Side-chain replacements in a minibinder against FliW

A methionine on a helix near the C-terminus of the bacterial flagellar assembly factor FliW marks the site studied here, where nonpolar side chains lie among polar loops and charged residues. The binder is a helical 90-residue miniprotein. All structures and changes in binding are computer predictions, not laboratory measurements.

Target sequence: MGVKIKTRPFGEIVVNEMQIIDFPDGIPGFDYVKKFVLLDTQDKNSPLKWLQAYDEPELAFIIIRPVDFLREYELVVSMSDLDAVGAETADKLLVFAIVTIPKNPSEMTANLQGPVIINPDKRLGRQAISLSEKYGVRHRILDEMKKAAAEG

Starting binder: MISLRKLMRVALYIIFELVERAGLMSEKIKEIYDKYKNPGIDEITEEEIIESFEELAEELKDSDDEIYLFALDLYEAFKSVLERKRRRRR

Initially, L7, V10, A11 and I14 of binder helix 1 gather around target M145. Binder helix 4 runs from the target's N104 loop to its A149, and helix 2 meets target D43 and N45. Each mutant is built from and compared with the baseline, the best design so far.

The helix 1 replacement K6->R leaves predicted affinity about level and is not kept. Like lysine, arginine forms a salt bridge with target D68 while lying near the positive target R65, so the same attraction and repulsion probably persist.

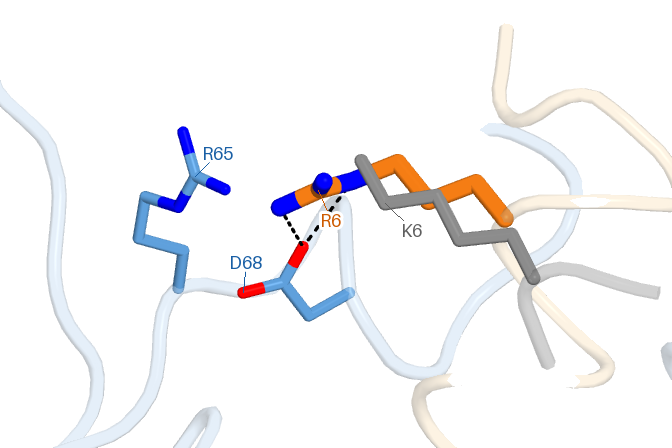
K6->R beside target R65 and D68, with the old side chain gray, the new one orange and target residues blue. These views use one predicted model apiece and draw its polar contacts as dashes; some don't hold up in repeat predictions, and the text doesn't count them.

A mutant combining A11->I and E17->R in helix 1 with Y33->F in helix 2 is strongly disfavored by the calculation. In the baseline, these positions touch target M145, L48 and D43, respectively. The mutant cannot be placed reliably on FliW. Added bulk at 11, charge reversal at 17 and loss of the tyrosine's hydrogen bond to D43 are all possible causes.

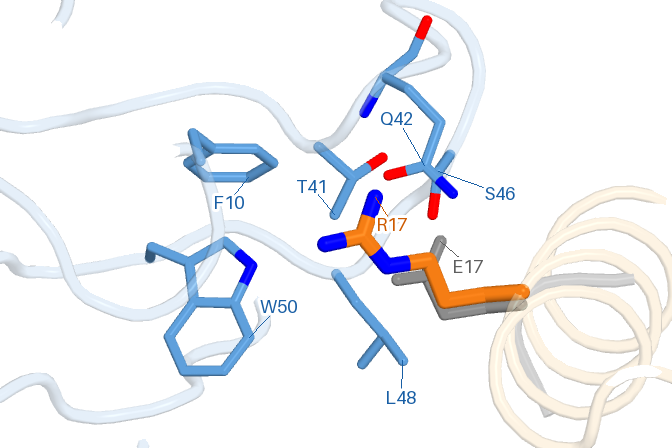
E17->R, with the mutant laid onto the baseline pose, near target T41, L48 and W50.

Predicted affinity falls with F70->Y in helix 4. Phenylalanine rests against target P105, S106 and L142, whereas tyrosine leaves P105 and hydrogen-bonds to target R140 and D143. These bonds may not repay the lost proline contact and the cost of removing water from the hydroxyl.

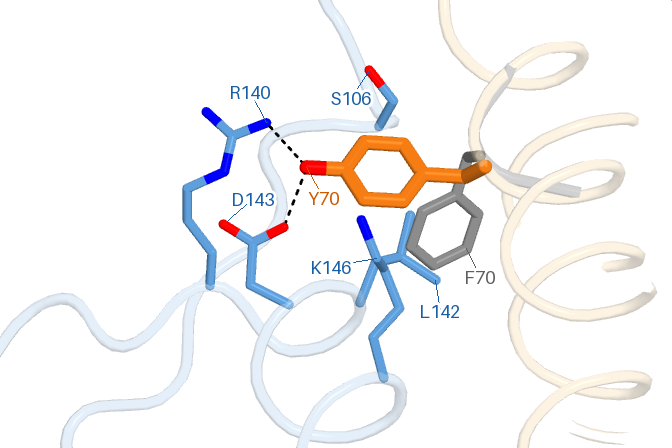
F70->Y, with the old binder laid onto the new pose, among target S106, R140, L142 and D143.

V10->W in helix 1 is predicted to impair binding severely. Valine fits between target P47, D68 and M145. Tryptophan adds a hydrogen bond to the backbone of target N45 but gives up M145, and binder K6 loses its salt bridge to D68. The indole appears too large to preserve the surrounding fit.

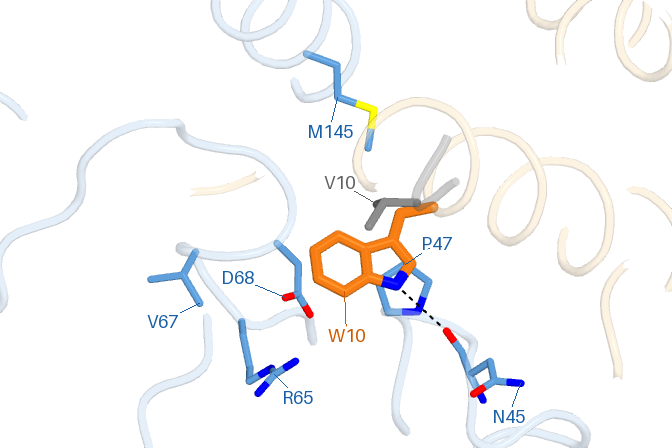
V10->W with target N45, P47, D68 and M145.

Together, V10->A in helix 1 and E66->V and L74->K in helix 4 underperform by a wide margin in silico. The binder adopts a different pose. Its residue 10 keeps target P47 but trades D68 and M145 for S46 and L48, residue 66 moves from target N104 to a backbone hydrogen bond with target R8, and residue 74 leaves target L142 for F61 and I98. Shrinking one nonpolar contact and charging another could undermine the original arrangement, although the effects cannot be separated.

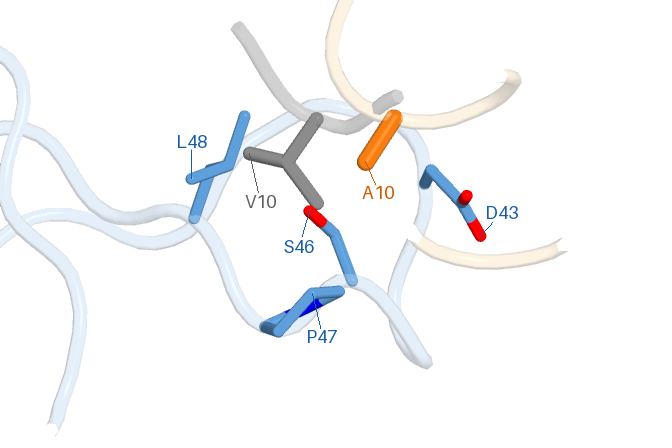
V10->A, with the old binder laid onto the new pose, beside target S46, P47 and L48.

Combining L7->I, Y36->V and E66->A, in helices 1, 2 and 4, makes little difference to predicted affinity, and the baseline stands. Isoleucine retains target A148 and A149 while exchanging M145 for F69, and binder V10 also loses M145. Residue 36 gives up its backbone hydrogen bond to target N45, and residue 66 shifts from target N104 to P105. This rearrangement seems tolerated, at least as a set.

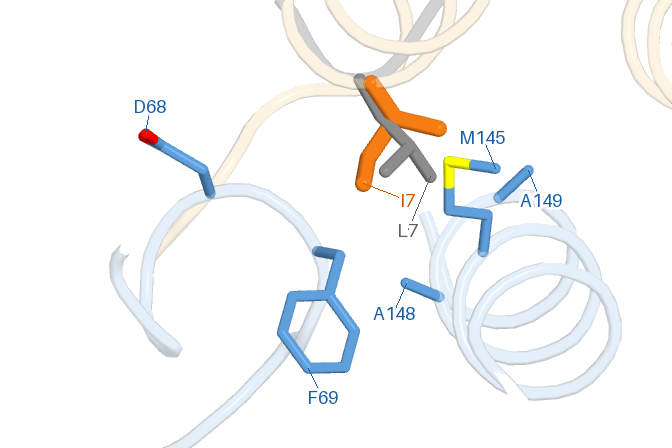
L7->I among target F69, M145, A148 and A149.

With L7->E, predicted affinity falls sharply. Glutamate abandons the leucine's contacts with target M145, A148 and A149 for a salt bridge with target R71. Binder I2 and K6 lose target D68, and V10 loses M145, though binder R21 and A77 gain target P105 and A149. A charge apparently suits this nonpolar patch poorly, even when it finds a partner nearby.

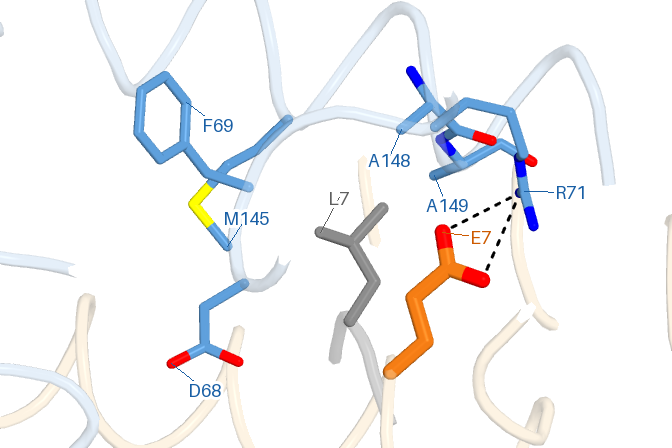
L7->E with target R71, M145, A148 and A149.

L7->M is disfavored by the calculation, though less heavily. Methionine only grazes target A148 and A149 and no longer meets M145. Since isoleucine is tolerated in a combined mutant, the position may need a compact, branched shape as well as hydrophobicity.

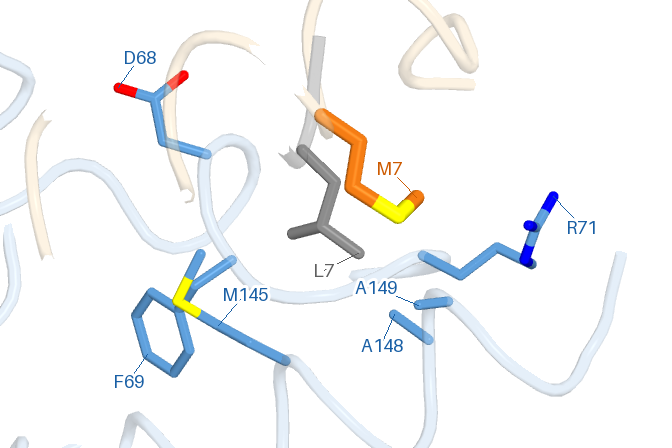
L7->M with target F69, M145, A148 and A149.

The helix 1 mutant A11->M greatly underperforms in silico. Alanine lies against target M145, while the longer methionine reaches target I141. Binder Y13 and E17 gain contacts with target D43 and W50, but binder L18 and F78 lose target M108 and A149, and the salt bridge from binder D73 to target K146 breaks. Such scattered changes suggest that extra bulk here shifts the binder on the site.

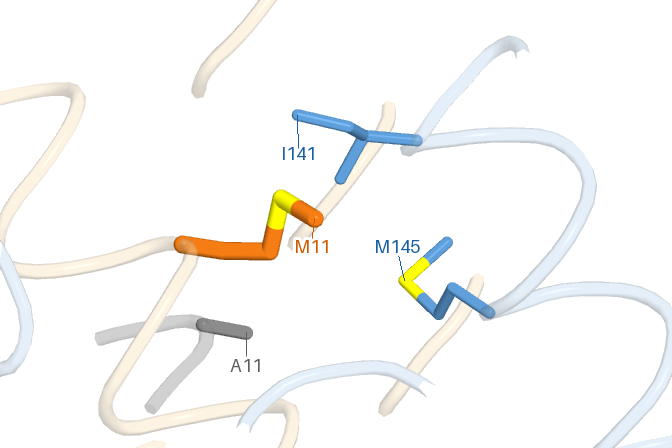
A11->M beside target I141 and M145.

Predicted affinity rises with P39->A, in a binder loop, and this mutant becomes the baseline. Neither residue makes a lasting contact with FliW, although nearby binder K37 gains a backbone hydrogen bond to target N45. Removing proline's backbone constraint may let the loop settle differently, but direct contacts do not explain the gain.

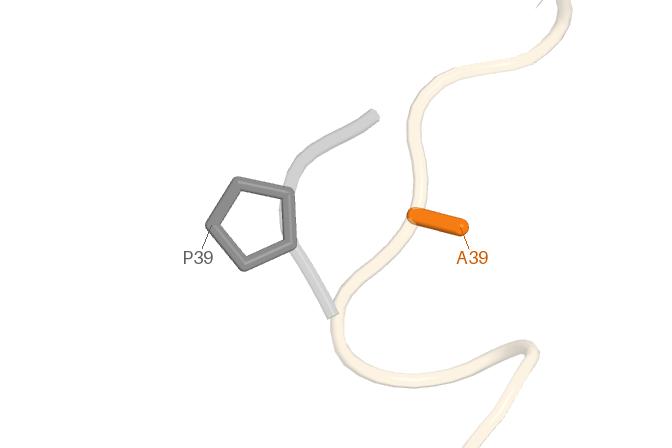
P39->A, with no target residue close enough to be drawn.

E66->N in helix 4 is essentially neutral in the calculation and is not adopted. Glutamate in this baseline touches target N104 and P105, and asparagine does the same, suggesting that the negative charge contributes little.

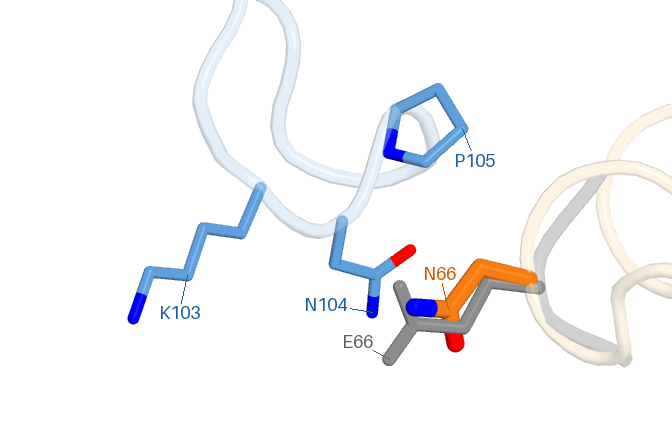
E66->N beside target K103, N104 and P105.

The helix 1 mutant Y13->K roughly matches the baseline in silico, and tyrosine stays. The ring lies along target N45, S46 and P47. Lysine keeps P47 and forms a salt bridge with target D43, while binder Y33 loses its hydrogen bond to that aspartate. The gains and losses plausibly cancel.

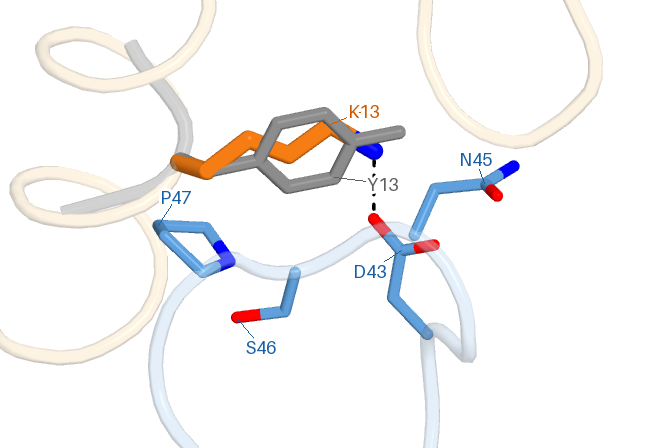
Y13->K with target D43, N45, S46 and P47.

Jointly, M1->S at the N-terminus and E66->N and V81->A in helix 4 are predicted to improve binding, and all enter the baseline. Their own contacts change little: residue 1 brushes target R71 but no longer E72, residue 66 keeps target N104 and P105, and residue 81 keeps target A149. Elsewhere, binder A11 regains target M145, binder L74 also reaches it, and binder D73 gains target L142. Smaller side chains may allow closer seating. E66->N is neutral alone, which points to the other replacements or to the combination.

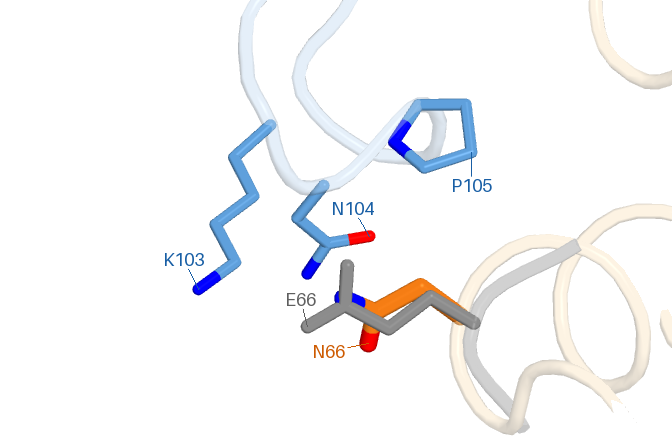
E66->N in the combined mutant, near target K103, N104 and P105.

For L18->W, Y36->T and L74->Y, in helices 1, 2 and 4, predicted affinity falls steeply. In the baseline, L18 sits against target P105 and M108, L74 meets target L142 and M145, and Y36 skims target N45. No dependable complex emerges for the mutant, so crowding by the larger rings is only a possible explanation.

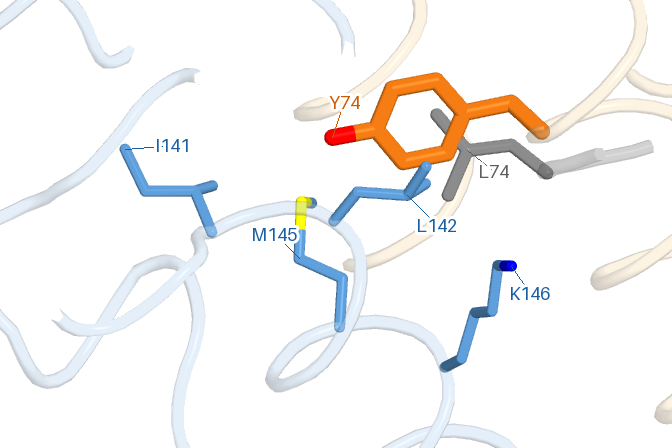
L74->Y with target I141, L142, M145 and K146.

The helix 1 set L4->Y, V10->L and A11->W is heavily disfavored by the calculation. The original L4 contacts target A149, while V10 and A11 flank target M145. The mutant's placement is uncertain and no single replacement can be blamed, but the result agrees with the earlier penalties for enlarging positions 10 and 11.

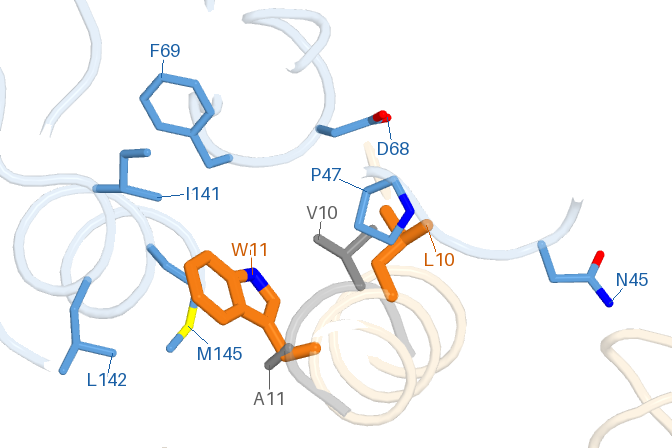
V10->L and A11->W near target P47, D68, I141 and M145.

The best design overall carries M1->S, P39->A, E66->N and V81->A. It far outperforms the start in silico, and its interface is predicted with confidence.

Final binder: SISLRKLMRVALYIIFELVERAGLMSEKIKEIYDKYKNAGIDEITEEEIIESFEELAEELKDSDDNIYLFALDLYEAFKSALERKRRRRR

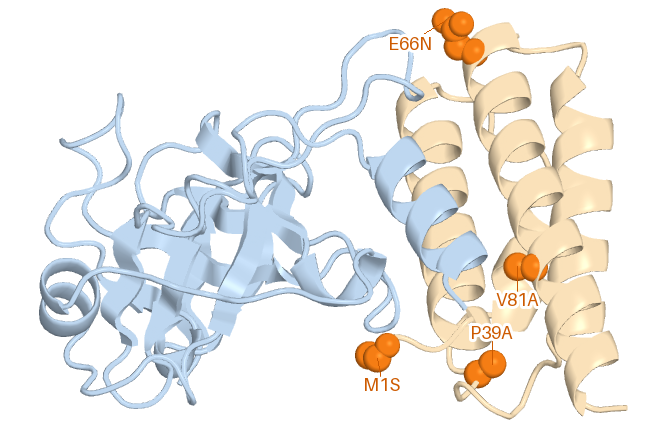
The final complex, with the target pale blue, the binder pale orange and side chains that differ from the start as orange spheres.

The predictions favor a binder that fits closely around target M145 with modest nonpolar side chains: leucine or perhaps isoleucine at 7, valine at 10 and alanine at 11, alongside I14 and L74. Binder L18 and F70 extend this surface to target P105, with phenylalanine preferred to tyrosine at 70, while L4, F78 and A81 cover target A149. At the rim, the modelled interface pairs a positive side chain at binder position 6 with target D68, binder D73 with target K146, and binder Y13 and Y33 with target D43. Binder positions 6, 13 and 66 tolerate some variation.

The calculation disfavors charge or methionine at 7, added bulk at 10 or 11, and new polar bonds made at the expense of nonpolar packing. Its gains come with smaller residues at the periphery: alanine in place of the loop proline at 39, and serine, asparagine and alanine together at 1, 66 and 81.